The target is an SCO1/SenC family protein from Rickettsia.

Target sequence: MIKIILKPIKFALKDQKGKVFNDKDLKEHLSLIYFGVTYSLDDENALKKIEDIIKILQKENIVVQTVFITLDPINDTSEVLKKYLENIDNNFIGLTGTIDDITQVANEFKVFYEPKTFDTETGKYELKHSNFVYLISSDGKFLKHYCLGLPKNDR

Starting minibinder sequence: MKSEEEKELDKKEKYLEKVIKKREKRIKENGKDSSLDKLVLRLAKRQLKIVRKYRRTGDPRDEKAVYANPVEIIEEIVEEARKKQ

Structure prediction before any mutation:
């Protein structure tokens, strides 16, 4: 029998209400974690799709904690996250922190992202990153990641 | 000879068809208390339409949607939730 050793997830961040949220807060809940930025339409659409799935599961008495972690904590403060998530039917927990804290948690999940750039064709900032959703067990351990596979609005 | 992409799309279609047959069978066995089976069935049918449309049109705007795995996400969540009681 092959024993698989999973690396413990360790982090400490702040939620949209300014409260500390860390890896221990992933225990006692199944959790879906998504990394993104508030100024990406693709990320917003991903969160809305996750919420649609979660609402259906809730009707089946399956409760899943939903967590959004920003990759741009300078832009995405707790106050920005609070208003952003209110538009997504606001059971999402939004996490931000220092640049170092975000870099650390992104590395824990093997999230790849590039520096923010300005796209002159759209007039908007973008940050390219991995587009996975991460499933965390009620023991706080990483189980699997999945691709949501959202259509791009590109030209 | 099929490309690697066509082989992968064949696998996705066959997987989704298998899920659809499984869930239709379970709905017959469980009757109207099959809300979760109906969710999975609906998502699988929707994903299958996306895959087939992409294979017919080749529209690159649909590429990320084609490789989505929403059925697998739901099945794993349900399995984990049922372990917890």

All the structures and binding effects we discuss are model predictions, and experiments might show something different.

## Mutant 1

We begin with I73G+E76R+E80R+K84P, all in the binder's fourth helix. I73 rests on target Y146, E76 on target L135 with a salt bridge to K144, and E80 on target L30 and L143, while K84 grazes target S138. The mutant's predicted affinity drops sharply.

The model cannot place it reliably. Glycine and proline tend to destabilize helices, and arginine reverses a charge that suited target K144, so there are several suspects.

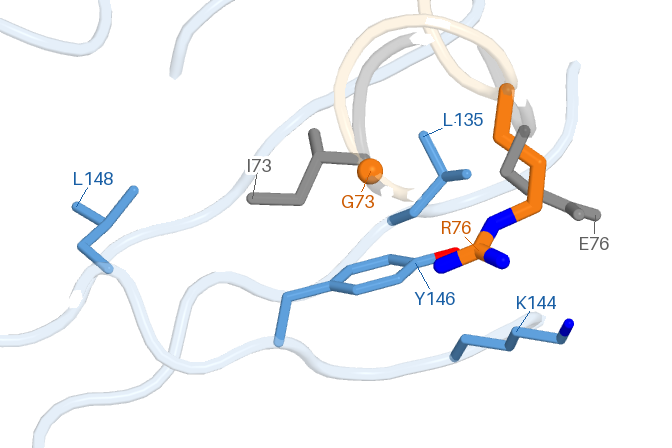
E76R and I73G on the earlier pose near target L135, K144 and Y146, with old side chains in gray, new ones in orange and target residues in blue. Throughout, dashed lines are the polar contacts of just the one model drawn; a bond that most other predictions lack is treated as absent in the text.

## Mutant 2

Next is L36Q+L39I+I73V+I74L. In the binder's second helix, L36 and L39 meet target E60 and I56; in the fourth, I73 and I74 meet target Y146 and I53. Per the model, binding falls far below the baseline, our best design so far and still the starting sequence.

Again, no dependable pose emerges. Altering nonpolar side chains on both helices may spoil their joint fit, but we cannot single one out.

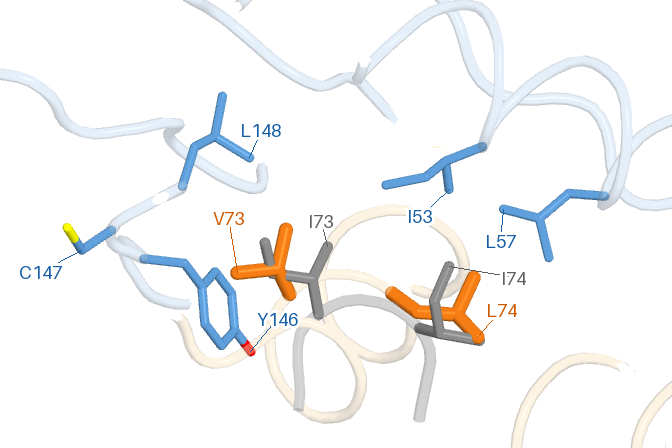
I73V and I74L laid onto the earlier pose, near target I53, L57 and Y146.

## Mutant 3

N69I changes a binder loop residue that leans on target Y146 and hydrogen-bonds to the backbone of target C147. Computationally, this mutant binds better than the baseline, and we carry it forward.

I69 itself makes no consistent contact here. Instead the binder shifts, adding contacts from its L36 to target I62, P70 to target I53, and I77 to target V64. Giving up the polar anchor may let it settle more fully onto the hydrophobic surface.

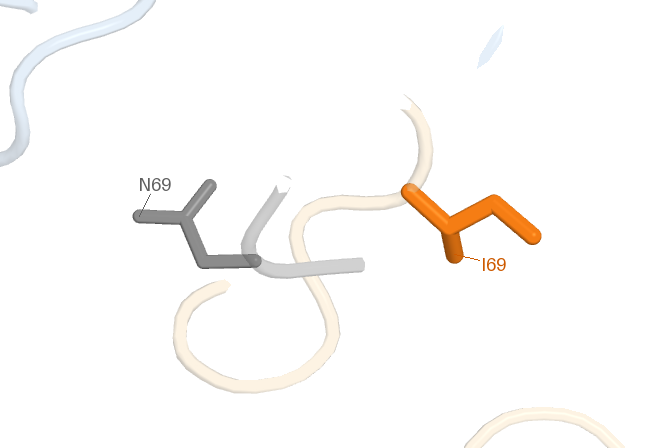
N69I, with the old binder laid onto the new pose.

## Mutant 4

A68E alters the neighboring loop position, where alanine just brushes target K49. Interaction with the target is predicted to be essentially unaffected, so the baseline stays.

The glutamate lands near target D52. These like charges seem to cost little, perhaps because a loop side chain can turn toward water.

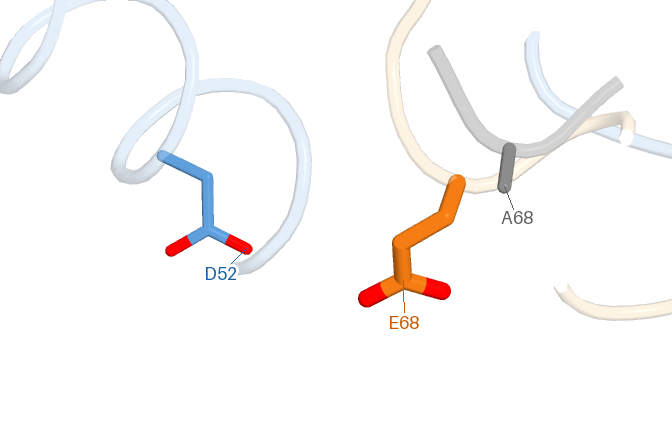
A68E beside target D52.

## Mutant 5

Now take I77Y+E80R. Binder I77 nestles among target L30, L57, V64 and L135, and E80 lies against target L30 and L143. The mutant is predicted to hold the target much less firmly.

Y77 reaches target L30 and I62, while R80 retains only L143. The pose shifts: binder L39 trades target I56 for E60, and L36 and A81 lose target E60 and I62, respectively. Tyrosine may be too bulky for this hollow, though arginine could share the blame.

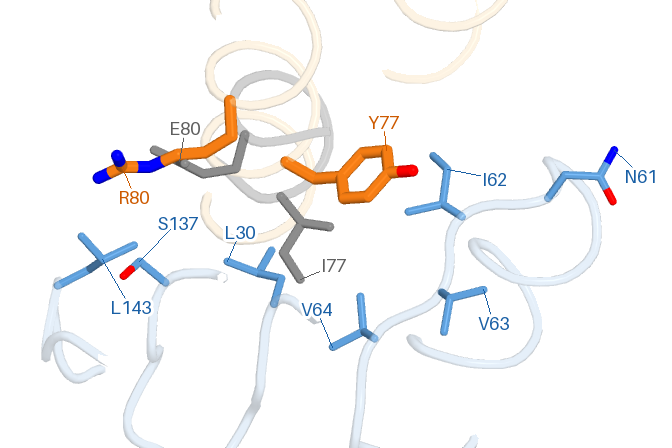
I77Y and E80R near target L30, I62, V64 and L143.

## Mutant 6

In V19A+E63R+E76A+I77V, binder V19 in the first helix and E63 in the third start without stable target contacts. E76 touches target L135 and pairs with K144, and I77 fills the hollow we just saw. Predicted affinity increases, and all four changes enter the baseline.

R63 hydrogen-bonds to target N153 and the backbone of P151, and binder Y67 gains a backbone hydrogen bond to target K49. V77 keeps target L57 and L135, A76 gives up the salt bridge, and A19 stays off the interface. Arginine's reach toward the target loop is a plausible benefit, but it is not tested alone.

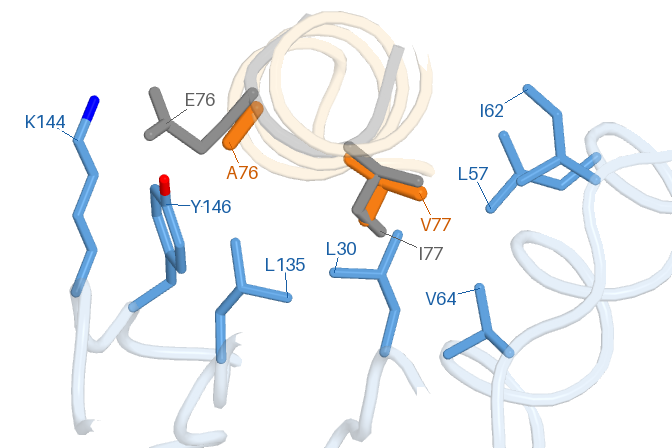
I77V and E76A near target L57, L135, K144 and Y146.

## Mutant 7

K32P replaces a binder loop lysine with no lasting target contact. Modelled binding moves neither up nor down, and we keep the baseline.

Proline makes no contact either, and the loop apparently accommodates its rigid backbone.

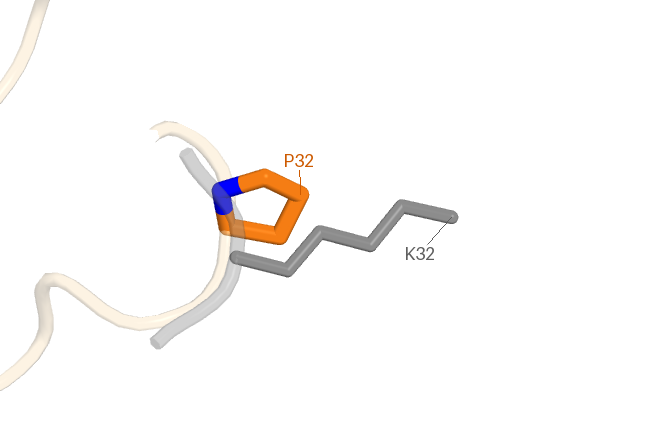
K32P in the binder loop.

## Mutant 8

E75D+A81V returns to the fourth helix, where binder E75 has no regular partner on the target and A81 touches target I62. The computed binding compares favorably with the baseline, so we adopt both changes.

V81 still meets target I62, and D75 remains unengaged. Elsewhere, binder E5 reaches target P151 and K84 forms a salt bridge with target D139. Valine probably offers I62 more nonpolar surface, although an indirect effect of D75 is possible.

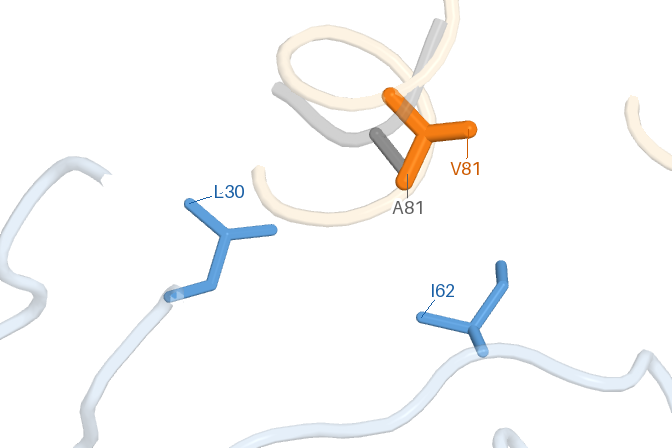
A81V near target L30 and I62.

## Mutant 9

Consider L36E+Y67F+A76E+V81A. Binder L36 lies against target E60 and I62. Y67, in the third helix, covers target L150 and P151 and makes its backbone bond to K49. A76 skims target L135 and Y146, and V81 meets target I62. The model disfavors this mutant's interaction with the target.

F67 preserves tyrosine's contacts, E76 touches target L135, and A81 keeps target I62. But E36 loses I62 and puts negative charge beside target E60, a likely penalty. Binder E5 and K84 also lose their links to target P151 and D139, despite gains that include a hydrogen bond from binder S35 to target E60.

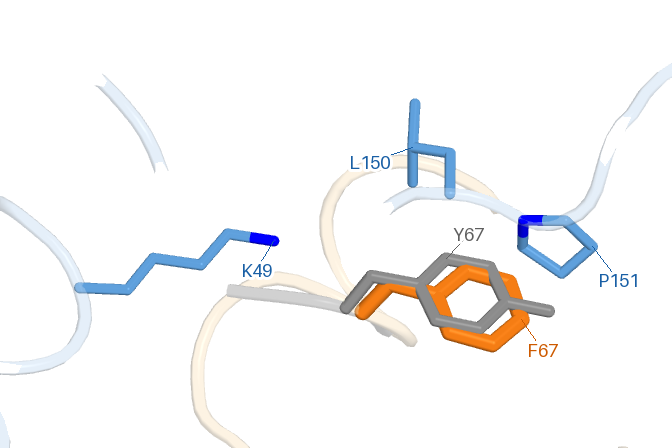
Y67F near target K49, L150 and P151.

## Mutant 10

Next comes R63Y+E72D+V81A+K84R. Binder R63 rests on target P151 and bonds to its backbone, E72 touches target Y146, V81 touches target I62, and K84 engages target S138 and D139. The mutant's predicted hold on the target is weaker.

D72, A81 and R84 keep those partners, and binder I73 adds target L148. Y63, however, only grazes the target loop, and binder E5 leaves target P151. The lost hydrogen bond and the smaller side chain at 81 may both contribute.

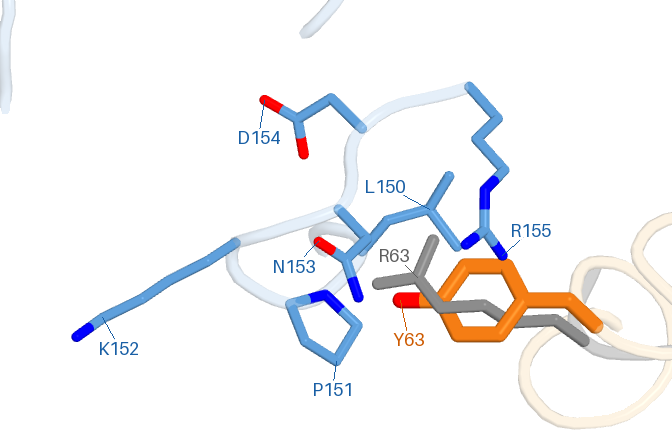
R63Y beside the target segment from L150 to R155.

## Mutant 11

With I73V+E80P, we change binder I73, which contacts target L32, I53 and Y146, and E80, which spans target L30 and L143. Predicted affinity decreases steeply.

V73 retains its partners. P80 loses target L143, and the salt bridge from binder K84 to target D139 disappears, though binder A76 now rests on target Y146. Proline lacks the backbone hydrogen a helix needs, so distortion of the fourth helix is the likelier cause.

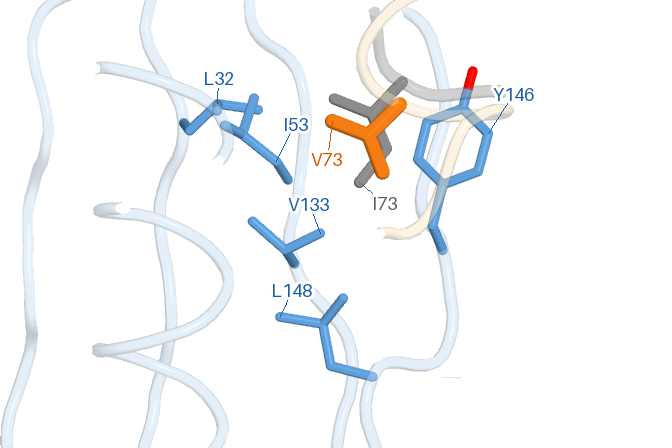
I73V among target L32, I53, V133 and Y146.

## Mutant 12

L39R+R63Y+Y67D+A76I spans three binder helices. L39 contacts target I56 and E60, R63 and Y67 hold target P151 and its surroundings, and A76 lightly touches target L135 and Y146. In the model, binding moves far downward.

The binder adopts a different pose in which none of the new residues keeps a stable contact. Putting charges at 39 and 67, which covered nonpolar target side chains, could explain this, but the effects are entangled.

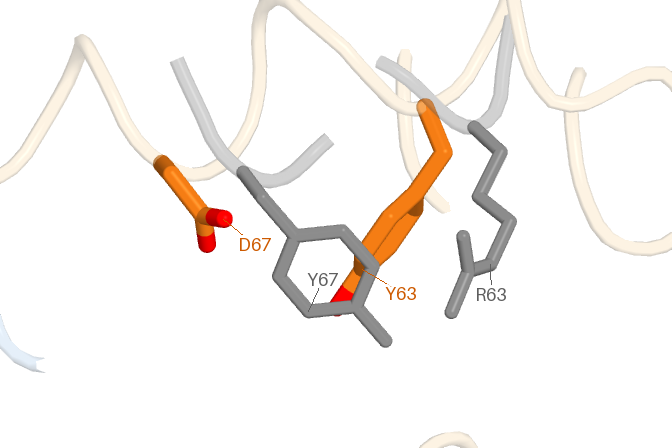
Y67D and R63Y, with the old binder laid onto the new pose.

## Mutant 13

E5V+I73V pairs a first-helix change, where binder E5 touches target P151, with another look at I73 against target L32, I53 and Y146. Computationally, it binds comparably to the baseline, which we retain.

V5 moves to target D154, and V73 keeps the same partners. Valine therefore seems tolerable at 73, pointing toward the accompanying changes in mutants 2 and 11.

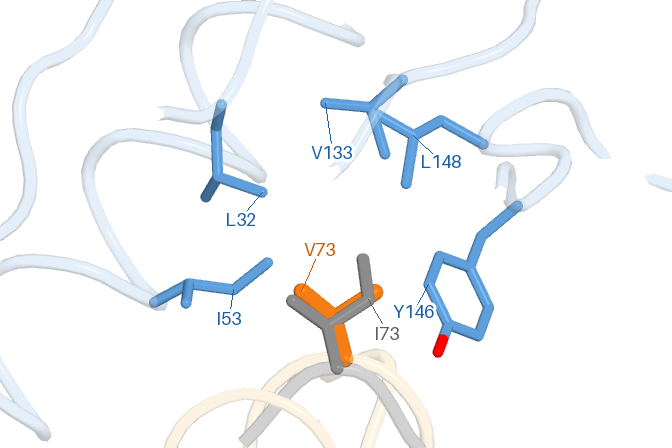
I73V near target L32, I53 and Y146.

## Mutant 14

In L36I+E72V, binder L36 starts against target E60 and I62, and E72 against target Y146. The interaction is predicted to be less favorable.

I36 keeps target I62 but loses E60, which now hydrogen-bonds to binder S35. V72 still touches target Y146. Both new side chains branch close to the backbone, which may suit these helical sites less well; the contacts do not settle which matters.

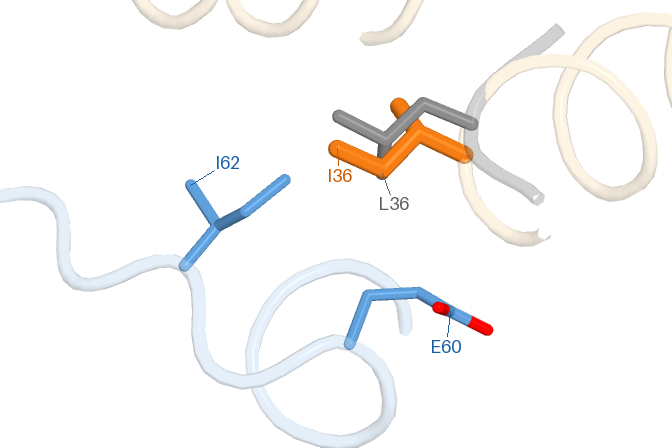
L36I beside target E60 and I62.

## Mutant 15

L43S changes a second-helix leucine of the binder that only just reaches target I56. The modelled binder holds the target less firmly.

Serine loses that touch, and a new salt bridge between binder R42 and target E60 does not compensate. Leucine may shield the hydrophobic edge or support the binder's fold, so even a marginal contact can mark a useful residue.

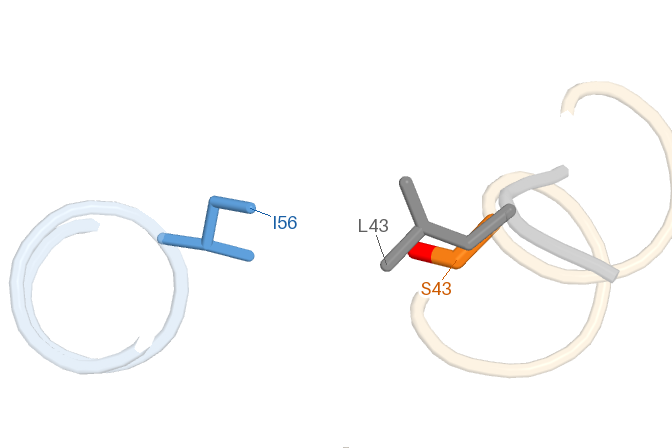
L43S near target I56.

## Mutant 16

Now we try E5K+R63Y+P70R+I73M. Binder E5 and R63 both meet target P151, loop residue P70 sits on target I53, and I73 lies among target L32, I53 and Y146. Predicted affinity is greatly reduced.

In a different pose, K5 and Y63 are disengaged, R70 brushes target L30 and I62, and M73 lands on target I62. Exchanging a compact proline for a long, charged arginine may disrupt the hydrophobic fit, though any of these changes could contribute.

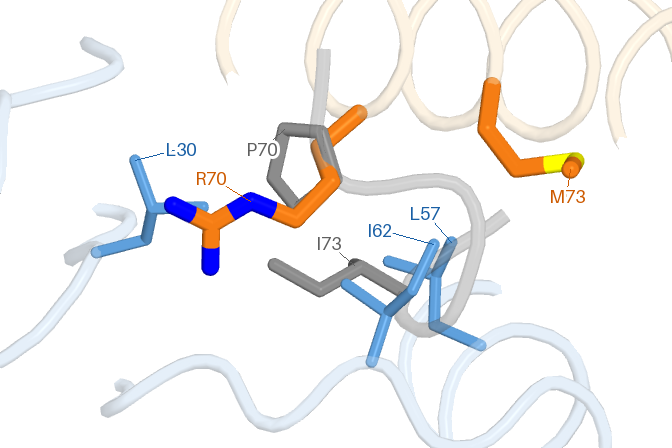
I73M and P70R near target L30, L57 and I62, with the old binder laid onto the new pose.

## Mutant 17

A68G trims the binder loop alanine that skims target K49. Per the model, binding stays about level, and the baseline stands.

Glycine keeps the same faint contact. Together with A68E, this suggests the side chain here contributes little.

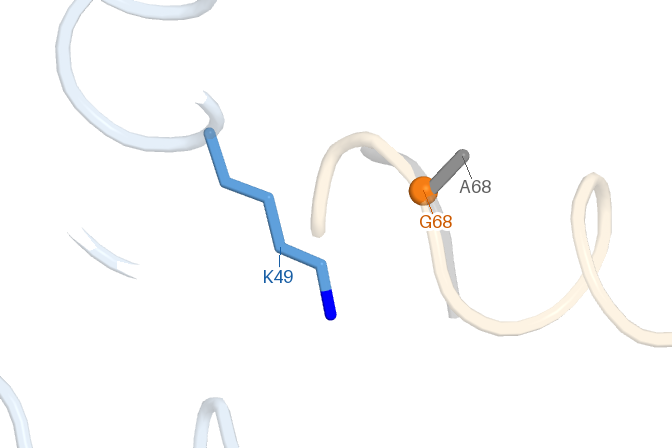
A68G near target K49.

## Mutant 18

A65R changes a third-helix alanine that has no consistent target contact in the baseline. Computed binding is much the same, so we leave the change out.

Arginine finds no partner either, suggesting that its length and charge go unused here.

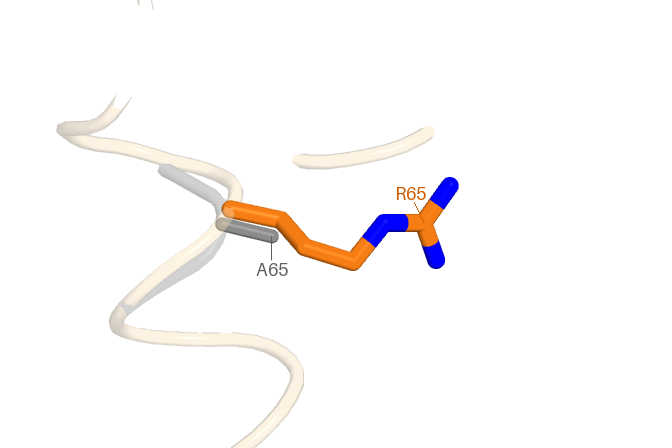
A65R in the binder's third helix.

## What the target wants

The best design is mutant 8, carrying V19A+E63R+N69I+E75D+E76A+I77V+A81V. It is predicted to bind far better than the start, with a confidently modelled interface.

Final sequence: MKSEEEKELDKKEKYLEKAIKKREKRIKENGKDSSLDKLVLRLAKRQLKIVRKYRRTGDPRDRKAVYAIPVEIIDAVVEEVRKKQ

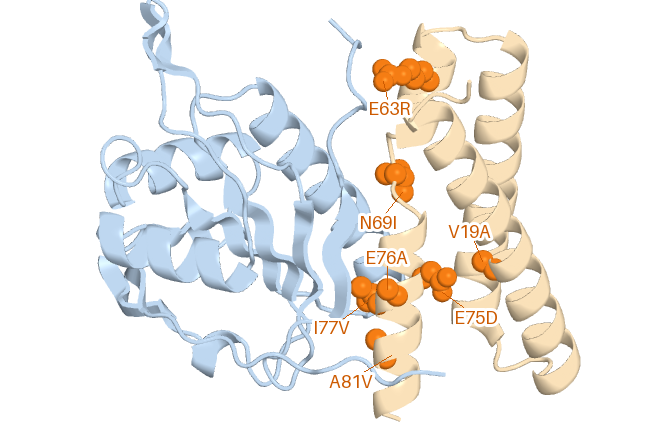
The final complex, with the target in pale blue, the binder in pale orange and side chains that differ from the start as orange spheres.

The predictions favor moderately sized nonpolar side chains across the target's hydrophobic face. Binder I73 covers target L32, I53 and Y146, V77 meets target L57, and V81 meets target I62. In the loop, binder P70 sits on target I53, while I69 joins I74 against target I56 in the final model. The second helix appears to want leucines at 36, 39 and 43, along target I56, E60 and I62.

Around that center, the favored design has an aromatic ring at 67 over target L150 and P151, an arginine at 63 bonding to the backbone of P151, and a positive side chain at 84 for target S138 and D139. Glutamates at 72 and 80 lie against target Y146 and L143, respectively. Binder positions 32, 65 and 68 tolerate the changes tried.

The predictions argue against serine at 43. With less certainty, since these changes come in groups, they also discourage proline or glycine in the fourth helix, a bulky ring at 77, tyrosine at 63, arginine at 80, and charged side chains at 36, 39, 67 or 70.